The target is a bacterial IS200/IS605 family transposase.

Target sequence: MANTYTQIYIQIVFATSERVASVPERHTDRVYRYITGIVQESGHKLIAINGMPDHVHVLIGYNPSQSLSDLVRDVKCDSTKFINDNRLGIGRFAWQEGYGAFSYARSQLDAVAKYIMNQRDHHRVRSFRDEYVEMLRKFDVAFDDRYLFKWRDSCPAPDGAD

Starting binder sequence: MSEADIALEGKKYFEEKLGIDVGIANYKNAPIFFAANAPESQDDILKEEIKKFLEKKKQKKFYLVITRNKKIYVYEL

All structures and outcomes here were computed by a structure prediction model, not measured, and real binding may differ.

## Mutant 1

The mutant with A7F, A25V and K28Q was predicted to be strongly detrimental next to the starting design, the first running best. The binder's Ala7 (helix 1) had grazed target Met117, Ala25 (strand 1) had rested on target Ile49, and Lys28 (a loop) had brushed target Arg26. The mutant could not be placed reliably. Enlarging either alanine may have crowded the interface.

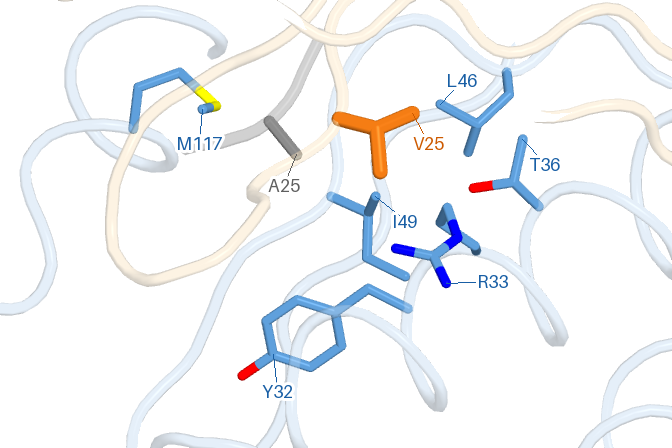
A25V near target Tyr32, Ile49 and Met117, with the old side chain in gray, the new one in orange and target residues in blue. Dashes in these pictures mark polar contacts in a single prediction; the text counts only contacts that most of the models share.

## Mutant 2

Introducing K11W and N26F gave far looser predicted binding. The binder's Lys11 (helix 1) had only skimmed target Ile47, while Asn26 (strand 1) had lain against target Met117 and hydrogen-bonded to its backbone. A phenylalanine side chain cannot make that bond, which may partly explain why no dependable complex emerged.

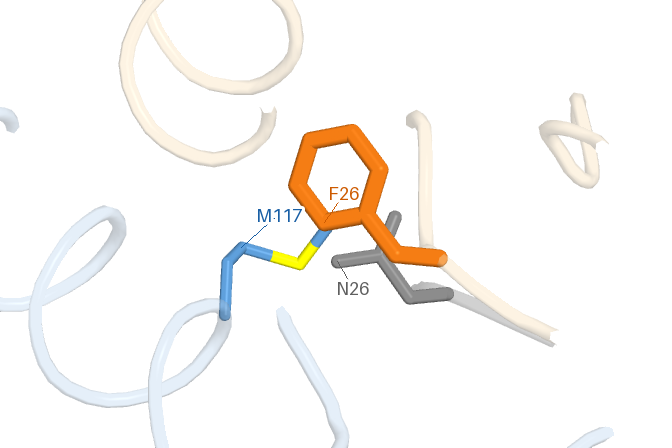
N26F beside target Met117, with the mutant laid onto the earlier design's pose.

## Mutant 3

With A7G, I24F and V74I, modelled binding fell far short of the running best. The binder's Ile24 (strand 1) had paired backbone to backbone with target Ile47 and Ile49, its side chain against Ala48 and Met117. Binder Val74 (strand 4) had leaned on target Arg33. The mutant's position was uncertain. A ring at 24 could have disturbed the strand pairing, and glycine at 7 could have weakened helix 1.

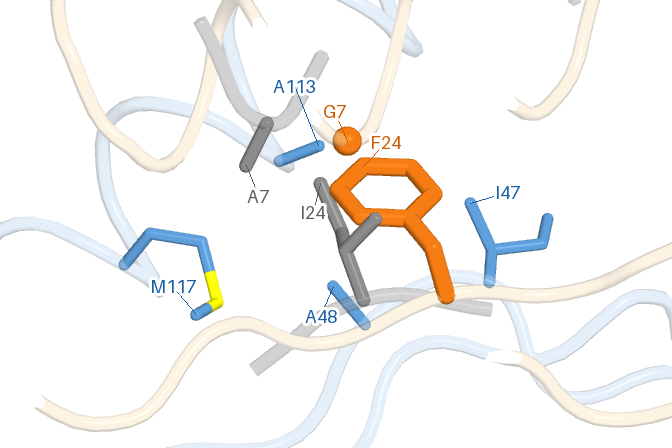
I24F and A7G with target Ile47, Ala48, Ala113 and Met117.

## Mutant 4

The prediction for L8N with Y27N was heavily unfavorable. The binder's Leu8 (helix 1) had lain across target Asp110 and Lys114. Its Tyr27 (strand 1) had covered target Arg26 and Asp29 and hydrogen-bonded to the Arg26 backbone. Asparagine offers less nonpolar surface than either, a plausible reason why the model found no convincing arrangement.

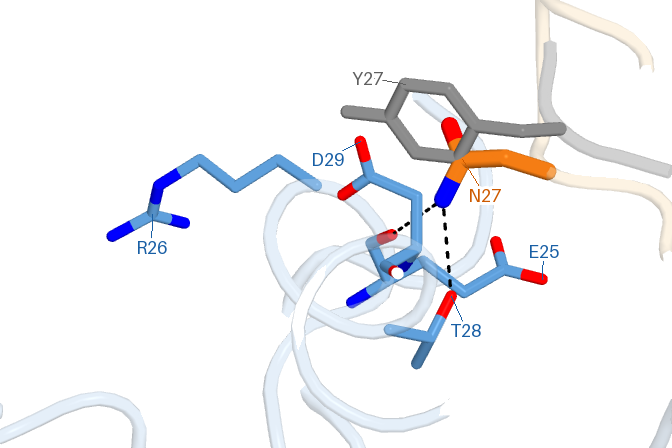
Y27N near target Glu25, Arg26, Thr28 and Asp29.

## Mutant 5

When G23V and K70R were introduced, expected binding became much looser. The binder's Gly23 (strand 1) had sat just within reach of target Leu46 and Ile47, and Lys70 (a loop) had touched target Glu41 and bonded to it through its own backbone. No trustworthy pose resulted. Since arginine keeps lysine's charge, the likelier cause was a branched side chain where the strands meet, though this was not isolated.

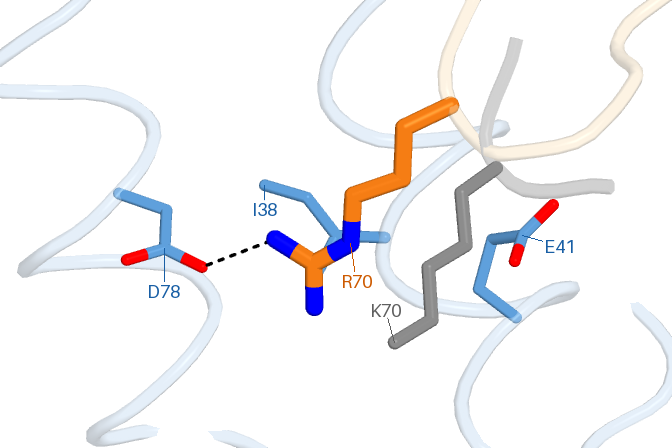
K70R with target Ile38, Glu41 and Asp78.

## Mutant 6

The A4L and N29Q mutant's predicted binding greatly underperformed the running best. The binder's Ala4 (helix 1) had lightly touched target Lys114, Met117 and Asn118, whereas Asn29 (a loop) had no lasting contact. The mutant did not dock with any certainty, perhaps because leucine was too large for the gap between the helices.

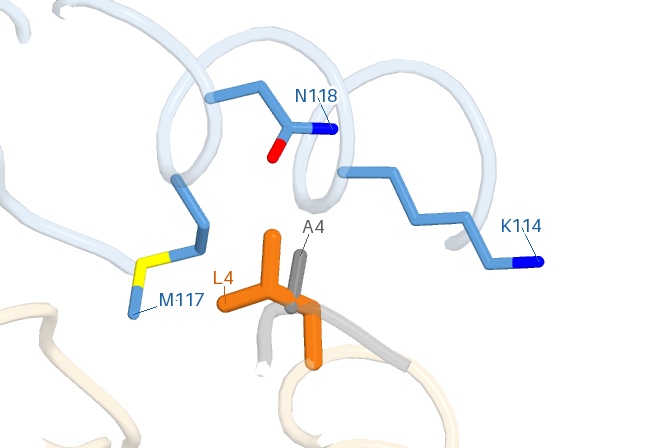
A4L facing target Lys114, Met117 and Asn118.

## Mutant 7

T67N with K70G was predicted to be beneficial, and this mutant became the running best. On the binder's strand 3, Asn67 kept the hydrogen bond to target Gln40 but gave up threonine's packing against Gln40 and Glu41. Binder Gly70 kept the backbone bond to target Glu41, showing that it needed no side chain. Binder Phe34 (strand 2) also reached target Tyr32. Glycine may have eased the turn, but neither replacement was tested alone.

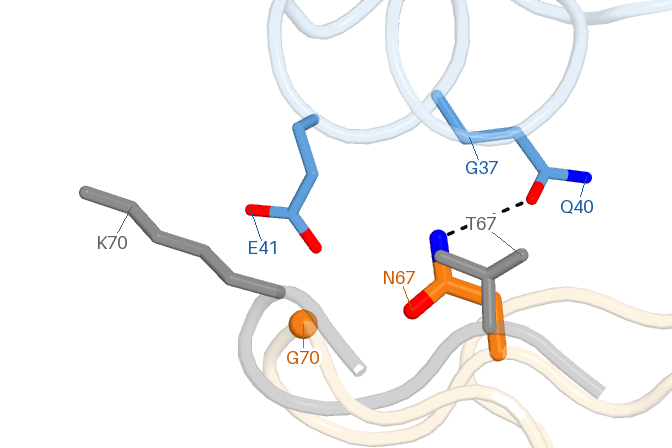
T67N and K70G with target Gly37, Gln40 and Glu41.

## Mutant 8

Adding D5N and G23R loosened modelled binding sharply. The binder's Asp5 (helix 1) had formed a salt bridge with target Lys114, which neutral asparagine cannot do, and arginine put a long side chain at binder position 23, beside the target's strand. Either could explain the lack of a credible complex.

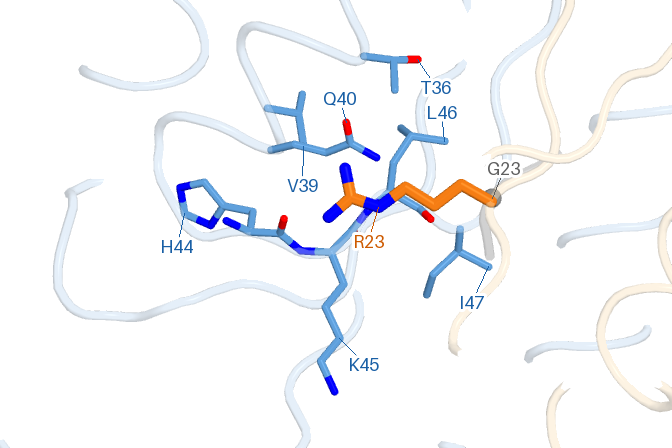
G23R near target Gln40, Lys45, Leu46 and Ile47, with the mutant laid onto the earlier design's pose.

## Mutant 9

With N26Y, Y27F and A35S, computed binding trailed the running best by a wide margin. Binder Tyr26 still touched target Met117 but lost the bond to its backbone. Binder Phe27, lacking a hydroxyl, lost both the bond and the packing with target Arg26, keeping only Asp29. On the binder's strand 2, Ser35 gave up a faint contact with target Gln40, and Phe34 left target Tyr32. The lost hydrogen bonds probably mattered most.

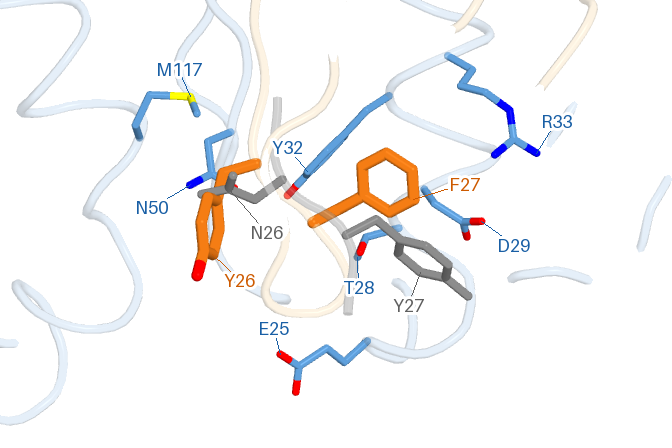
Y27F and N26Y with target Glu25, Asp29, Asn50 and Met117.

## Mutant 10

The model judged A25S with Y63W favorable, making this mutant the running best. Binder Ser25 stayed against target Ile49 and added a hydrogen bond to its backbone, while binder Asn26 gained one to target Asn50. Binder Trp63 (strand 3) just reached target Asp29, where tyrosine had made no stable contact, and binder Phe34 lost target Tyr32. A small hydroxyl plausibly suited the exposed backbone of the target's strand, although tryptophan may have contributed.

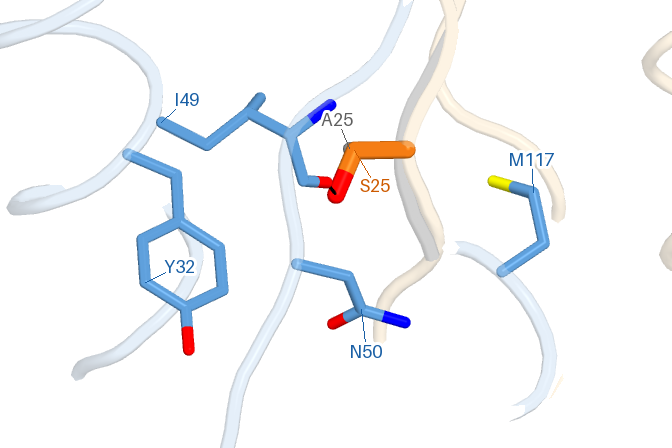
A25S with target Tyr32, Ile49, Asn50 and Met117.

## Mutant 11

Introducing I24V, F34H and A35S led to looser predicted binding. Binder Val24 preserved isoleucine's contacts, and Ser35, like alanine, hardly met target Gln40. Binder His34 kept target Arg33 and Thr36 but lost Leu46 and Ile49, suggesting that this nonpolar patch preferred phenylalanine to a smaller, polar ring. Binder Ser25 also lost its bond to target Ile49. On the binder's helix 1, Ala4 left target Met117, and Leu8 traded target Asp110 for Ala113.

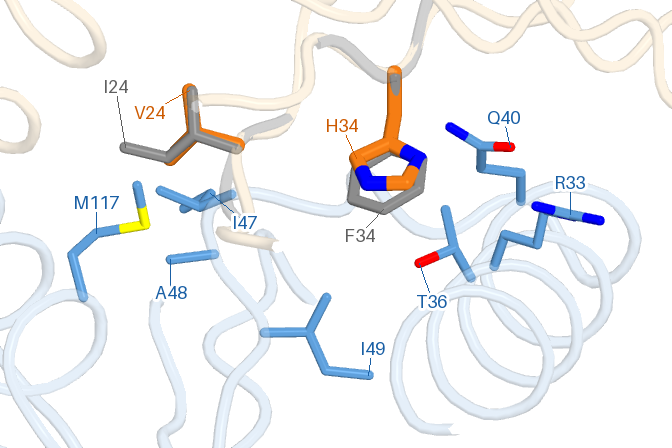
I24V and F34H with target Arg33, Thr36, Ile49 and Met117.

## Mutant 12

The mutant with Y13F, F14L and L77N outperformed the running best in predicted binding and took its place. Binder positions 13 and 14 (helix 1) and 77 (the chain's end) had no steady hold on the target before or after. Binder Ala4 gained packing against target Lys114, so the helix may have settled differently, but the contacts did not otherwise explain the improvement.

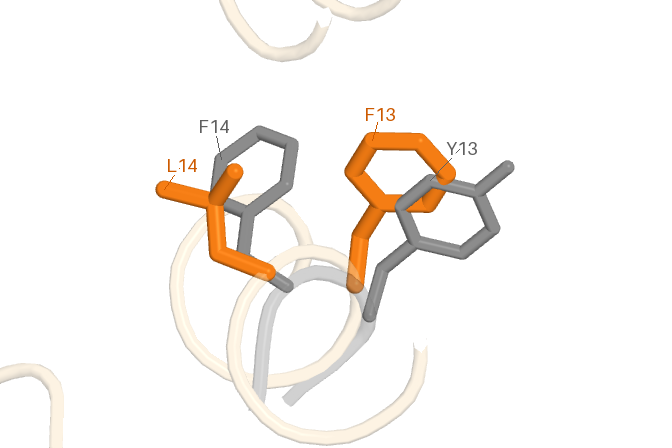
Y13F and F14L, with no target residue close enough to be drawn.

## Mutant 13

G23R, N67L and G70Y were together computed to be severely detrimental. The binder's Asn67 had by now been hydrogen-bonding to both target Gln40 and Glu41, which leucine's side chain cannot do, and tyrosine added bulk to the binder loop beside Glu41. No reliable pose was found. G23R had accompanied the same result in mutant 8, so the other replacements could not be judged.

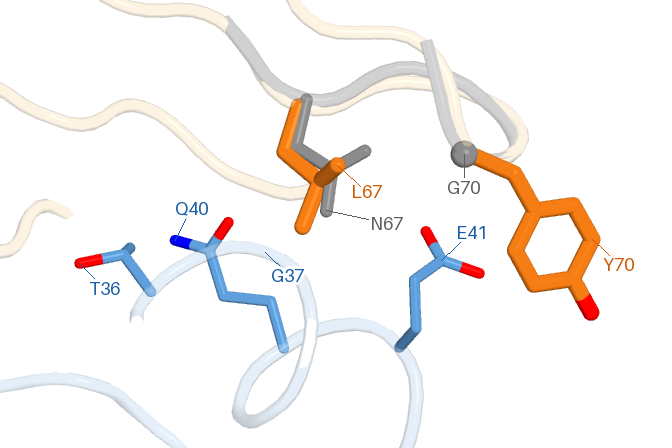
G70Y and N67L near target Thr36, Gly37, Gln40 and Glu41, with the mutant laid onto the earlier design's pose.

## Mutant 14

With A35Y and N67Y introduced, expected binding held about steady, and the running best stayed. Binder Tyr67 exchanged asparagine's bonds for one to the backbone of target Arg33 and lay along Thr36, Gly37 and Gln40. Binder Tyr35 made no persistent contact. The binder's Ala4 and Leu8 lost target Lys114, and its Asn26 lost the bond to target Asn50. The ring's new contacts may have offset these losses.

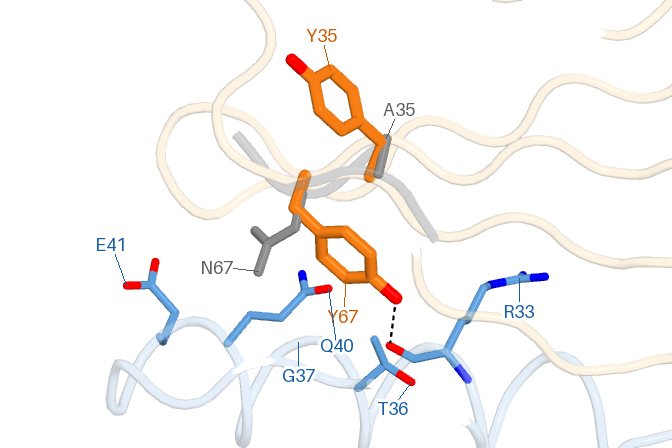
N67Y and A35Y with target Arg33, Thr36, Gly37, Gln40 and Glu41.

## Mutant 15

For A4L, I24S and V74I, modelled binding fell well below the running best, by a large margin. The binder's Ala4 had fitted against target Lys114 and Met117, Ile24 against target Ala48 and Met117, and Val74 against target Arg33. The model could not position the mutant with confidence. Serine removed nonpolar bulk from the paired strand, but A4L and V74I had each appeared in an earlier mutant without a reliable pose, so the cause remained open.

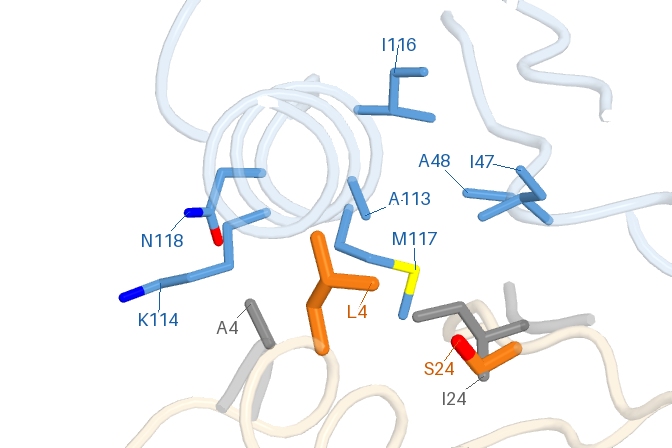
I24S and A4L near target Ala48, Lys114, Met117 and Asn118, with the mutant laid onto the earlier design's pose.

## Mutant 16

The predicted verdict on I24A with N26R was detrimental. Binder Ala24 kept the backbone pairing but no longer reached target Ala48 or Met117, and binder Arg26 held target Met117 but lost Asn50. On the binder's helix 1, Ala4 left target Lys114, Leu8 moved from target Asp110 to Ala113 and Met117, and Lys11 came near the like-charged target Lys45. The helix may have shifted toward the space that isoleucine vacated.

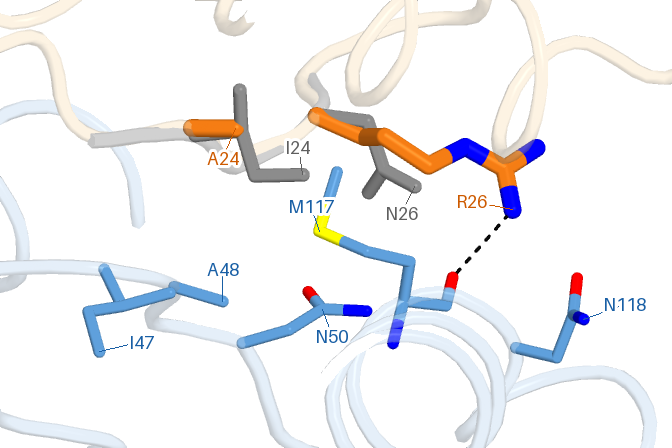
I24A and N26R with target Ile47, Ala48, Asn50 and Met117.

## The overall best design

Mutant 12 was the overall best, with a confidently modelled interface and far better predicted binding than the start. It carried Y13F, F14L, A25S, Y63W, T67N, K70G and L77N.

Final binder sequence: MSEADIALEGKKFLEEKLGIDVGISNYKNAPIFFAANAPESQDDILKEEIKKFLEKKKQKKFWLVINRNGKIYVYEN

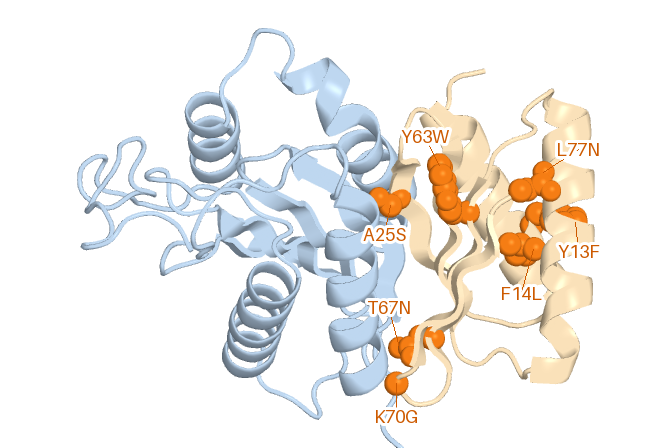
The final complex, with the target in pale blue, the binder in pale orange and side chains that differ from the start as orange spheres.

## What the predictions favor

Replacements always came in groups, so these preferences are inferences. The predictions favored a binder strand paired with target Ile47 and Ile49. Along it, they favored glycine at 23, isoleucine at 24 to cover target Ala48 and Met117, serine at 25 for the Ile49 backbone, asparagine at 26 for Asn50 and the Met117 backbone, and tyrosine at 27 for the Arg26 backbone. Binder Asp21, never varied, formed a salt bridge with target Lys45.

On the binder's helix 1, the favored design kept a small Ala4, a nonpolar Leu8, and Asp5 and Lys12 opposite target Lys114 and Asp110. Across the binder's sheet, Phe34 covered target Arg33, Thr36, Leu46 and Ile49, flanked by the aliphatic Ile32, Ala36, Val65 and Val74. Near target Gln40 and Glu41, hydrogen-bonding asparagine or tyrosine suited binder position 67, and glycine sufficed at 70.

The predictions argued against added bulk at binder positions 4 and 23, larger or smaller residues at 24, aromatic rings at 26, loss of the hydroxyl at 27 and a polar ring at 34.